The target was a Roadblock/LAMTOR2 domain-containing protein from Nitrosotalea.

Target sequence: MQIGLKSLQNFESGSHSPEIFEPVCNMILNLDSNIRFVGVMNNKGKLLTASVKKGVRTFITPQDQEMLLMEIALGVRMRKEHDPQLGPVNFTISYGHKMVSMNFPLDDEILCVSAEKKIDLVAIPFLILQLLEAELHKKEVDDKKNLEQEHV

Starting binder: MDSEISFEGRDIEITFSDDPKWVTIYIPKSASKDPPPKEIFKKIIELLKNNDGDFDPKEILKIFEDVS

Predicted structure:
């Protein structure tokens, strides 16, 4: 009985805790002065953590931001329905009138980056991918080490 | 109004939205393990920037023809 309750609690997470993403969000924000916002959200569009460029105010209300994140999350989930036929998406670049966004679907999360239009769109998304692979792999190794040490 | 461009060995998806006006480029996960199609990708980015995102989708087809 007690084991079943613990299993349900672990199953609910299935995803990573927000503190895993905090360092990588800060690193990405500092990659380029044109990056204004870096956030990680769950697949329902709920923001888990974010790094915002100091001195930059958002152009939209918190309610409008929530709606935009939900729209992004819905779009990512809808596209994943086609992965068997089209293959999975690594990232997207959305080029708009006022800004650029880059969205990186992860396993159960989405990393969202907002930037000024003059950002280097040829180089920056791939630097972000390299950071994501390095930092998420590093966190997995550290978690294994901690578990091994504690069981002793 | 959605447009999708695909070619052998490199599947870059591009969609166009008229309201609000957005151009979205989807880069496949297979590109993360292989070198991305940088020549095509570079030309698409240049096209977007040179036209502030307002270009004829057929210009994308010309980019693929010129590289292959």
């Amino acid at each position: 009985m007690q084991i079943g309750l613990k299993s349900l609690q672990n199953f609910e997470s299935g995803s990573h805790s927000p503190e895993i993403f905090e360092p990588v969000c800060n690193m990405i924000l500092n990659l380029d002065s044109n990056i204004r916002f870096v956030g990680v959200m769950n697949n329902k569009g709920k923001l888990l953590t974010a790094s915002v460029k100091k001195g930059v105010r958002t152009f939209i209300t918190p309610q409008d931001q929530e709606m935009l994140l939900m729209e992004i999350a819905l779009g990512v989930r809808m596209r994943k329905e086609h992965d068997p036929q089209l293959g999975p998406v690594n990232f997207t670049i959305s080029y708009g009138h006022k800004m650029v966004s880059m969205n990186f679907p992860l396993d159960d999360e989405i990393l969202c980056v907002s930037a000024e239009k003059k950002i280097d769109l040829v180089a920056i998304p791939f630097l972000i991918l390299q950071l994501l692979e390095a930092e998420l792999h590093k966190k997995e190794v550290d978690d294994k080490k901690n578990l091994e040490q504690e069981h002793v | 109004m959605d447009s999708e461009i695909s070619f052998e060995g490199r599947d870059i998806e591009i969609t166009f939205s008229d309201d609000p006006k957005w151009v979205t480029i989807y880069i496949p996960k297979s590109a993360s393990k292989d070198p991305p199609p940088k020549e095509i990708f570079k030309k698409i980015i240049e096209l977007l920037k040179n036209n502030d995102g307002d270009f004829d989708p057929k210009e994308i087809l010309k980019i693929f023809e010129d590289v292959s």

All structures here were predicted, and each effect came from comparing the modelled interfaces, so nothing was measured.

Round 1 made the substitutions V23F and S32T in the binder. Val23, in the third strand, formed a backbone hydrogen bond with target Tyr95, while Ser32 only grazed target Asn90. The variant ranked worse than the starting design, which remained the baseline. It could not be placed reliably on the target. A bulky ring may have crowded the paired strands, though S32T could also have contributed.

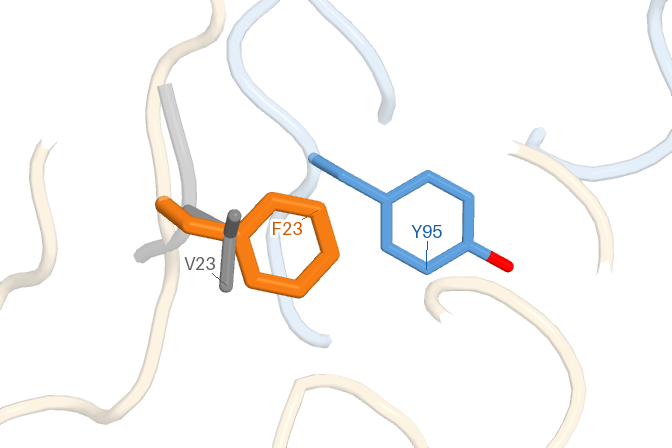
V23F beside target Tyr95, with the old side chain in gray, the new one in orange and target residues in blue. Each close-up shows one of several predicted models, with close polar atoms joined by dashes; only those that persist from model to model count as bonds in the text.

Round 2 combined W22T and I27V. Trp22 had rested against target Ser94, Tyr95 and Gly96, and Ile27 had packed against target Phe91 while pairing with the backbone of Asn90 and Phe91. Predicted binding was greatly improved, and this became the baseline. Thr22 packed only against Ser94, and Val27 preserved the isoleucine's contacts. Binder Lys49 gained a hydrogen bond to the backbone of target Lys118, and binder Asp52 one to Tyr95. Smaller side chains suited to a strand may have let the binder settle better, but neither substitution could be credited alone.

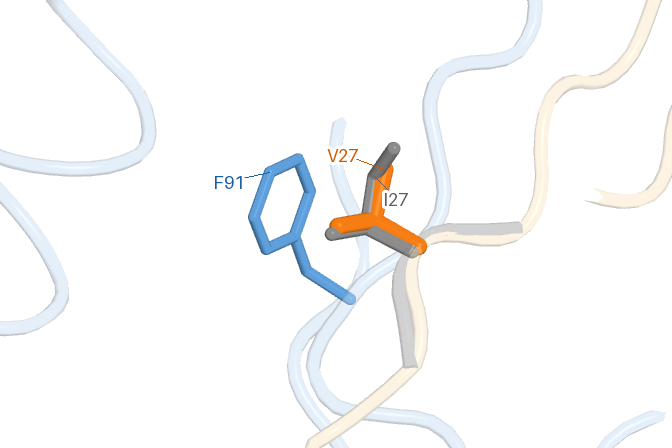
I27V next to target Phe91.

Round 3 tested S3Y and V23A. Ser3 had no lasting contact with the target, and Val23 paired with the backbone of target Tyr95. The result ranked far worse than the baseline. Tyr3 stayed clear of the target and Ala23 kept the backbone bond, but Tyr95 lost its hydrogen bond to binder Asp52 while gaining packing from binder Lys49. Alanine favors strands less than valine does, which may have loosened this end of the interface.

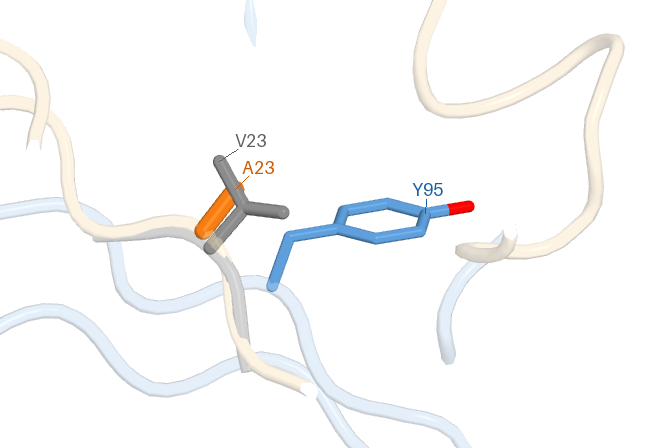
V23A with target Tyr95.

In round 4, L48M and G53F changed a leucine in the second helix that packed against target Tyr95 and a loop glycine that just brushed it. The pair was predicted to be deleterious. Met48 still met Tyr95, and Phe53 spread over target Tyr95, Gly96 and His97, but the hydrogen bond from binder Asp52 to Tyr95 disappeared. Replacing the flexible glycine may have reshaped the loop, offsetting the added contact.

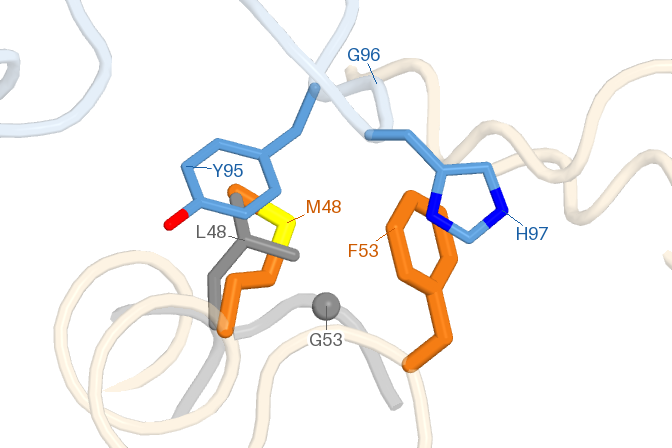
G53F and L48M near target Tyr95, Gly96 and His97.

Round 5 introduced P28L and K49T. Pro28, at the end of the third strand, lay only lightly against target Pro88, Val89 and Asn90. Lys49 packed against target Lys118 and hydrogen-bonded to the backbone of Lys118 and Ile119. The variant ranked better and was adopted as the baseline. Leu28 packed against Val89, whereas Thr49 gave up the lysine's bonds and only skimmed target Tyr95 and Leu121. The new hydrophobic contact may have helped, as may removing a positive charge near the target's lysines.

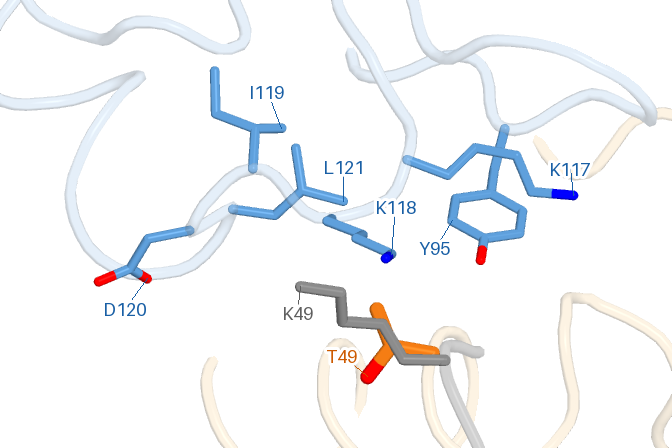
K49T among target Tyr95 and the stretch from Lys117 to Leu121.

Round 6 brought together E13D, K21N and T24L. Glu13 formed a salt bridge with target Arg79, Lys21 was in slight contact with target Tyr95, Gly96 and His97, and Thr24 hydrogen-bonded to target Ser94. Predicted binding was sharply reduced. The shorter Asp13 hardly reached Arg79, Asn21 packed against His97, and Leu24 touched Ser94 without a hydrogen bond. Binder Thr22 lost its packing on Ser94, while binder Phe41 picked up target Phe91. The lost polar interactions probably outweighed the new packing.

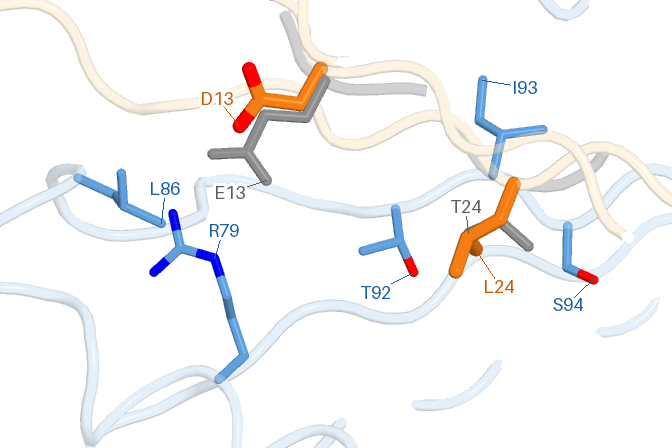
T24L and E13D with target Arg79, Leu86, Thr92, Ile93 and Ser94.

Round 7 paired E13Q with V23A, altering the salt bridge partner of target Arg79 and the backbone partner of target Tyr95. This design ranked far below the baseline. Gln13 still hydrogen-bonded to Arg79 but offered no complementary charge. Ala23 retained its backbone bond, and binder Thr22 came away from target Ser94. Either the weaker polar pairing or the smaller strand residue could have been responsible.

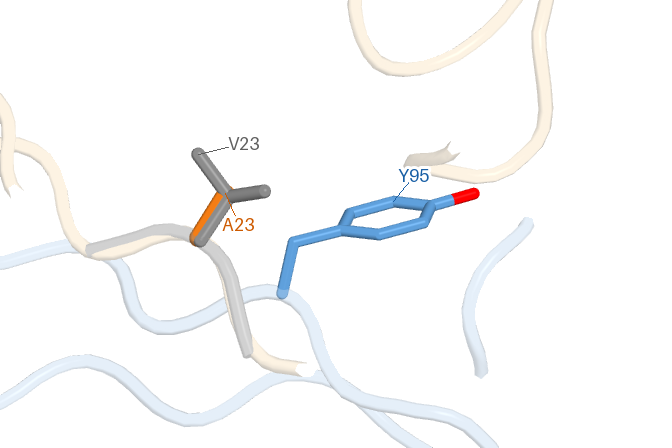
V23A alongside target Tyr95.

Round 8 repeated S3Y and V23A on the baseline that now carried Leu28 and Thr49. Ser3 was still away from the interface, and Val23 still bonded to the backbone of target Tyr95. Again the combination was predicted to be strongly deleterious. Tyr3 found no partner, and binder Asp52 lost its hydrogen bond to Tyr95 although Ala23 stayed paired. The recurrence suggested that the side chain at position 23 helped organize its surroundings.

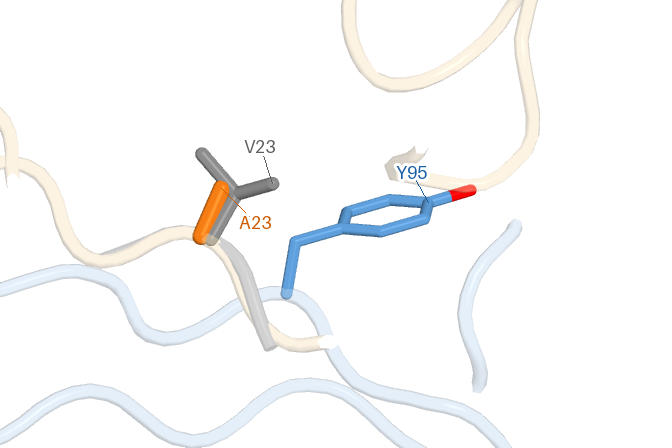
Target Tyr95 and the binder substitution V23A.

Round 9 applied V23D, L48Y and D52G. All three original residues met target Tyr95: Val23 through its backbone, Leu48 by packing and Asp52 by a hydrogen bond. Asp52 also formed a salt bridge with target Lys117. The variant ranked much worse, and the prediction gave no dependable binding position. A charge in the paired strand, a larger ring beside Tyr95 and the removal of the salt bridge were all plausible causes.

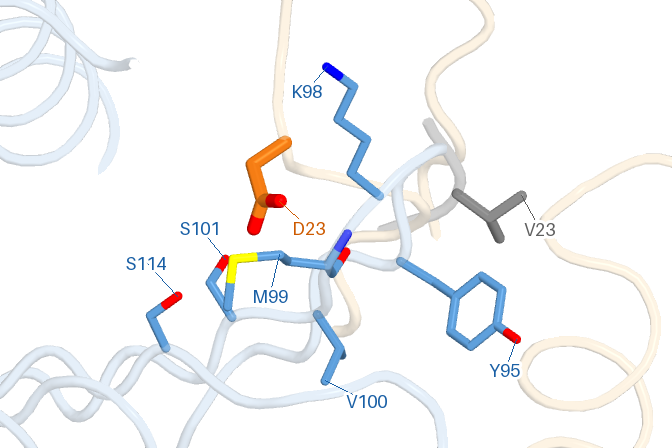
V23D laid onto the earlier design's pose, with target Tyr95, Lys98, Met99, Val100, Ser101 and Ser114.

Round 10 tried S3Y with K42R. Ser3 had no steady partner, and Lys42, in the second helix, made only glancing contact with target Val122. Predicted binding was essentially unchanged, so the baseline stood. Arg42 packed against Val122, probably through its aliphatic stem, and Tyr3 remained off the interface. This tolerance of S3Y pointed to V23A as the likelier source of the losses in rounds 3 and 8.

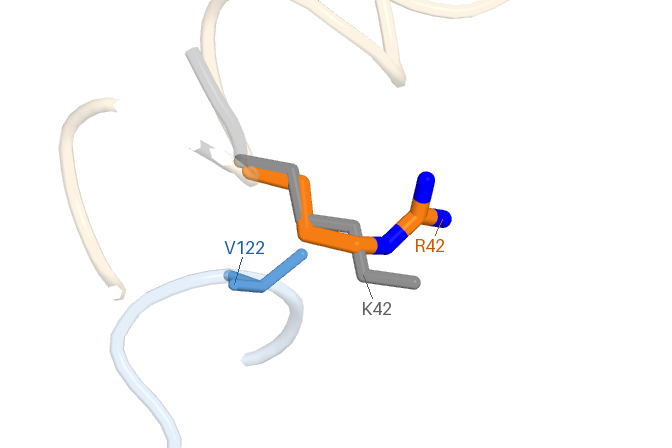
K42R next to target Val122.

The substitutions in round 11 were V23W and T49Y. Val23 paired with the backbone of target Tyr95, and Thr49 lightly touched Tyr95 and target Leu121. Together they were predicted to be highly deleterious. Trp23 kept the backbone bond and packed against target Ile93 and Tyr95. Tyr49 packed against Tyr95 and Leu121 and hydrogen-bonded to the backbone of target Lys117 and Ile119. However, binder Leu48 lost Tyr95, and binder Thr22 shifted from target Ser94 to Gly96 and His97, with binder Asp19 also bonding to His97. The large rings seemed to gain contacts by displacing a better arrangement.

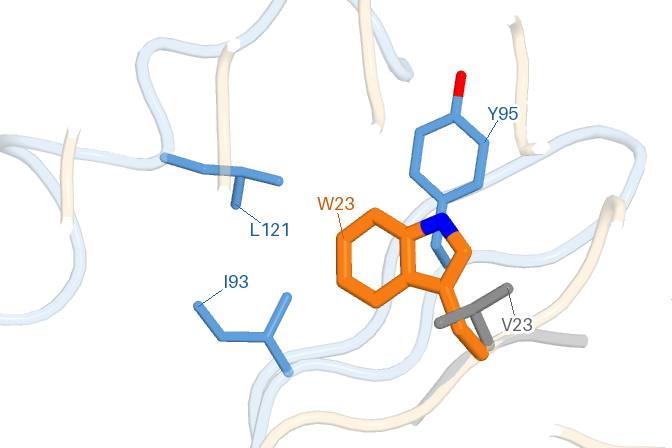
V23W with target Ile93, Tyr95 and Leu121.

Round 12 joined V23A, at the backbone partner of target Tyr95, with L61I, at a third-helix position that had no stable target contact. The design ranked far worse. Ile61 likewise stayed off the target, and Ala23 held its backbone bond, but binder Thr22 no longer packed against target Ser94. The pattern again implicated the alanine, although an effect of Ile61 on the binder's fold could not be excluded.

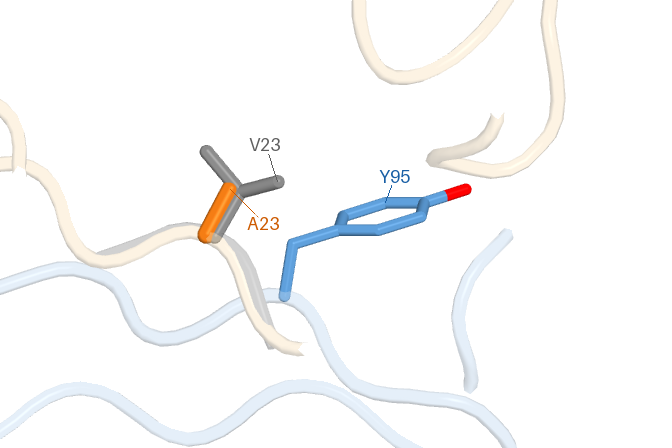
The V23A substitution beside target Tyr95.

Round 13 combined S3Y, P37G and K38M. None of the original residues, Ser3 in the first strand or Pro37 and Lys38 in the second helix, touched the target consistently. Predicted binding was improved, and all three substitutions entered the baseline. Met38 packed against target Phe126, while Tyr3 and Gly37 made no steady contact. Binder Phe41 gained packing on target Phe91, as did binder Lys42 on target Val122. Methionine plausibly extended the hydrophobic interface, and glycine may have let the helix adjust, but their contributions were not separated.

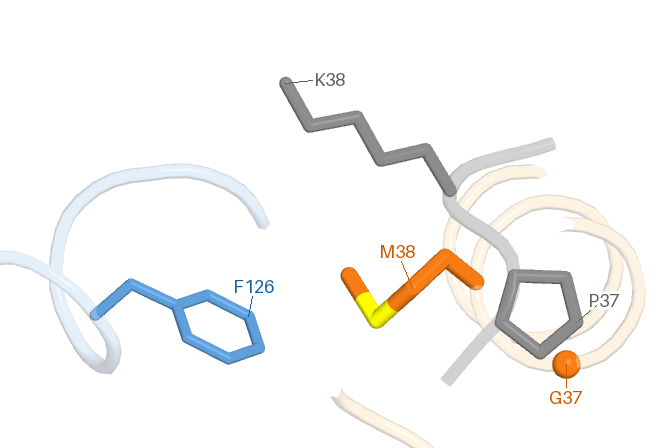
K38M and P37G near target Phe126.

Round 14 tested L28F and L48E, replacing leucines that packed against target Val89 and Tyr95, respectively. The variant ranked far below the baseline and yielded no trustworthy complex. Glutamate may have been poorly suited to covering the tyrosine ring, or phenylalanine too bulky for the space beside Val89.

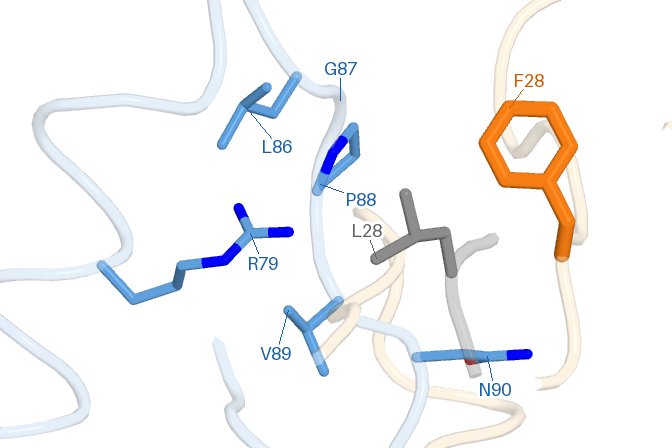
L28F laid onto the earlier design's pose, with target Arg79 and Leu86 through Asn90.

Round 15 made K42Y and I45R. Lys42 packed against target Val122, and Ile45 against both Leu121 and Val122. Predicted binding was greatly reduced. Tyr42 maintained the contact with Val122, while Arg45 formed a salt bridge with target Asp120 and kept only Leu121 as a packing partner. Binder Phe41 also lost Val122, Thr22 lost target Ser94, and Asp52 lost its bond to target Tyr95. The new salt bridge apparently could not make up for disturbing a hydrophobic patch.

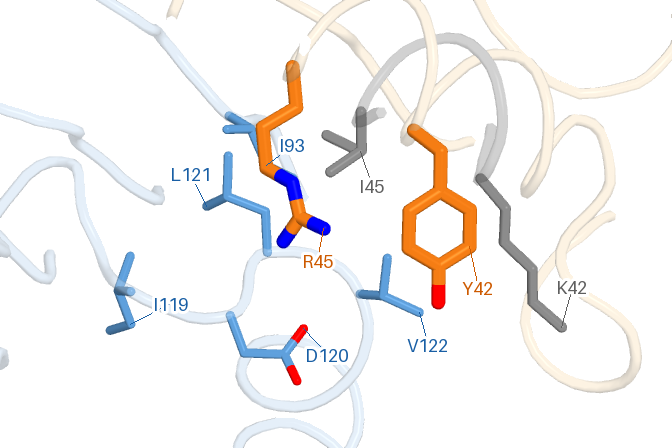
I45R and K42Y with target Ile93 and Ile119 through Val122.

Round 16 introduced V23I, F41P and L48G. Val23 paired with target Tyr95, Leu48 packed against it, and Phe41 sat among target Phe91, Ile93, Val122 and Phe126. The set was predicted to be severely deleterious, and no binding position was modelled with confidence. Proline and glycine removed large hydrophobic side chains and probably destabilized the second helix, so little could be learned about the conservative V23I.

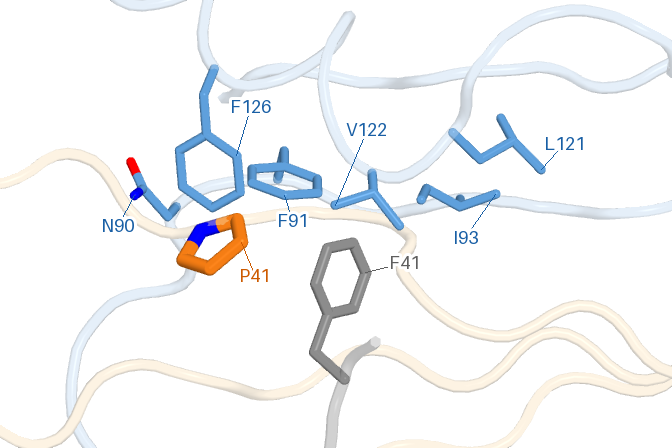
F41P laid onto the earlier design's pose, with target Asn90, Phe91, Ile93, Leu121, Val122 and Phe126.

In round 17 the substitutions were K29M and I45V. Lys29 hydrogen-bonded to the backbone of target Pro88 and packed against Pro88 and Asn90, while Ile45 covered target Leu121 and Val122. The variant ranked worse. Met29 lost those contacts and instead made a backbone hydrogen bond to Asn90. Binder Leu28 also bonded to Asn90 and gained packing on target Gly87 and Pro88. Val45 kept the isoleucine's partners. The rearranged end of the strand, or looser filling by the smaller valine, may have caused the decline.

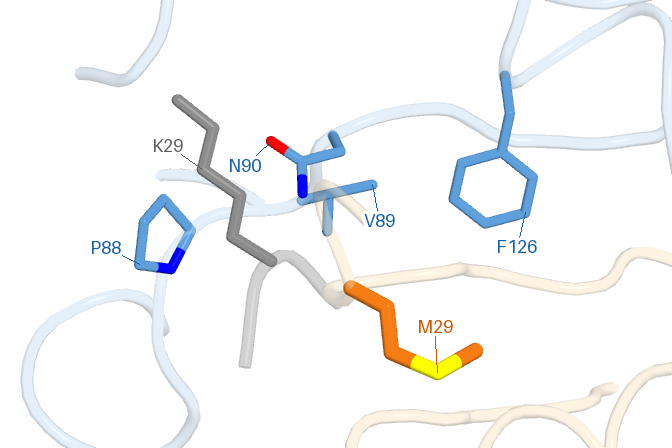
K29M with target Pro88, Val89, Asn90 and Phe126.

Round 18 paired R10A, in a loop without steady target contact, with V23A, at the residue bonded to the backbone of target Tyr95. Predicted binding was reduced. Ala10 stayed away from the target, Ala23 kept its bond, and binder Lys29 gained packing on target Val89. Binder Asp52 once more lost its hydrogen bond to Tyr95, consistent with alanine supporting this region less well than valine.

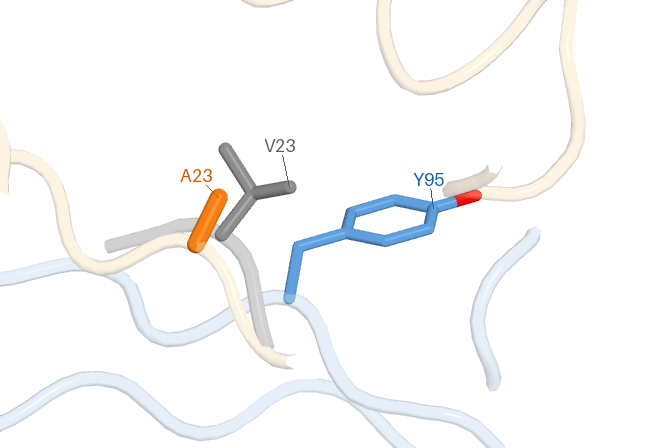
V23A shown with target Tyr95.

Round 19 combined E4K, K42R and K62S. Glu4 and Lys62 had no lasting target contacts, and Lys42 packed against target Val122. The combination was predicted to be neutral, leaving the baseline in place. Lys4 and Ser62 remained off the interface and Arg42 packed against Val122, which suggested that either long basic side chain served there.

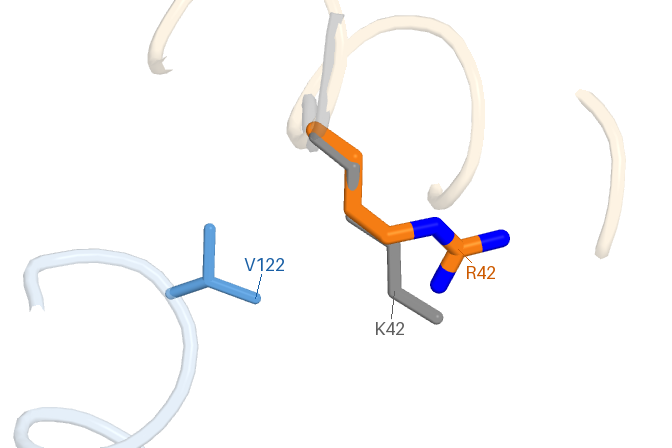
K42R against target Val122.

The best design overall was the baseline from round 13. It carried S3Y, W22T, I27V, P28L, P37G, K38M and K49T, ranked far better than the start and had a confidently predicted interface.

Final binder: MDYEISFEGRDIEITFSDDPKTVTIYVLKSASKDPPGMEIFKKIIELLTNNDGDFDPKEILKIFEDVS

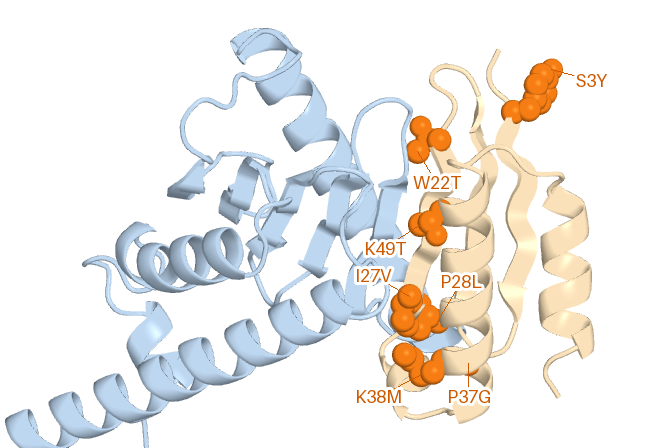
The whole final complex, with the target in pale blue, the binder in pale orange and the side chains that differ from the start as orange spheres.

The predictions favored a binder strand paired with the target's Asn90 to Tyr95 strand, using the backbone of binder Val23, Ile25 and Val27, with Lys29 continuing onto target Pro88. Modest, branched side chains suited this strand, including Thr22 and the hydrogen-bonding Thr24 at target Ser94. Binder Tyr26 covered target Val89 and Thr92, and Leu28 added packing on Val89. Every variant that replaced Val23 ranked worse, although each also carried other substitutions.

The binder's second helix was favored as a hydrophobic face, with Met38 on target Phe126, Phe41 among target Phe91, Ile93, Val122 and Phe126, Ile45 on target Leu121 and Val122, and Leu48 on target Tyr95. Position 42 accepted lysine or arginine. At the edge, the best design kept binder Asp52 for target Tyr95 and Lys117, and variants that shortened or neutralized binder Glu13, initially paired with target Arg79, ranked worse.

The predictions argued against charged or helix-breaking residues at binder positions 41, 45 and 48, and against crowding target Tyr95 with new aromatic rings. Added contacts were generally not favored when they displaced the existing packing and hydrogen bonds.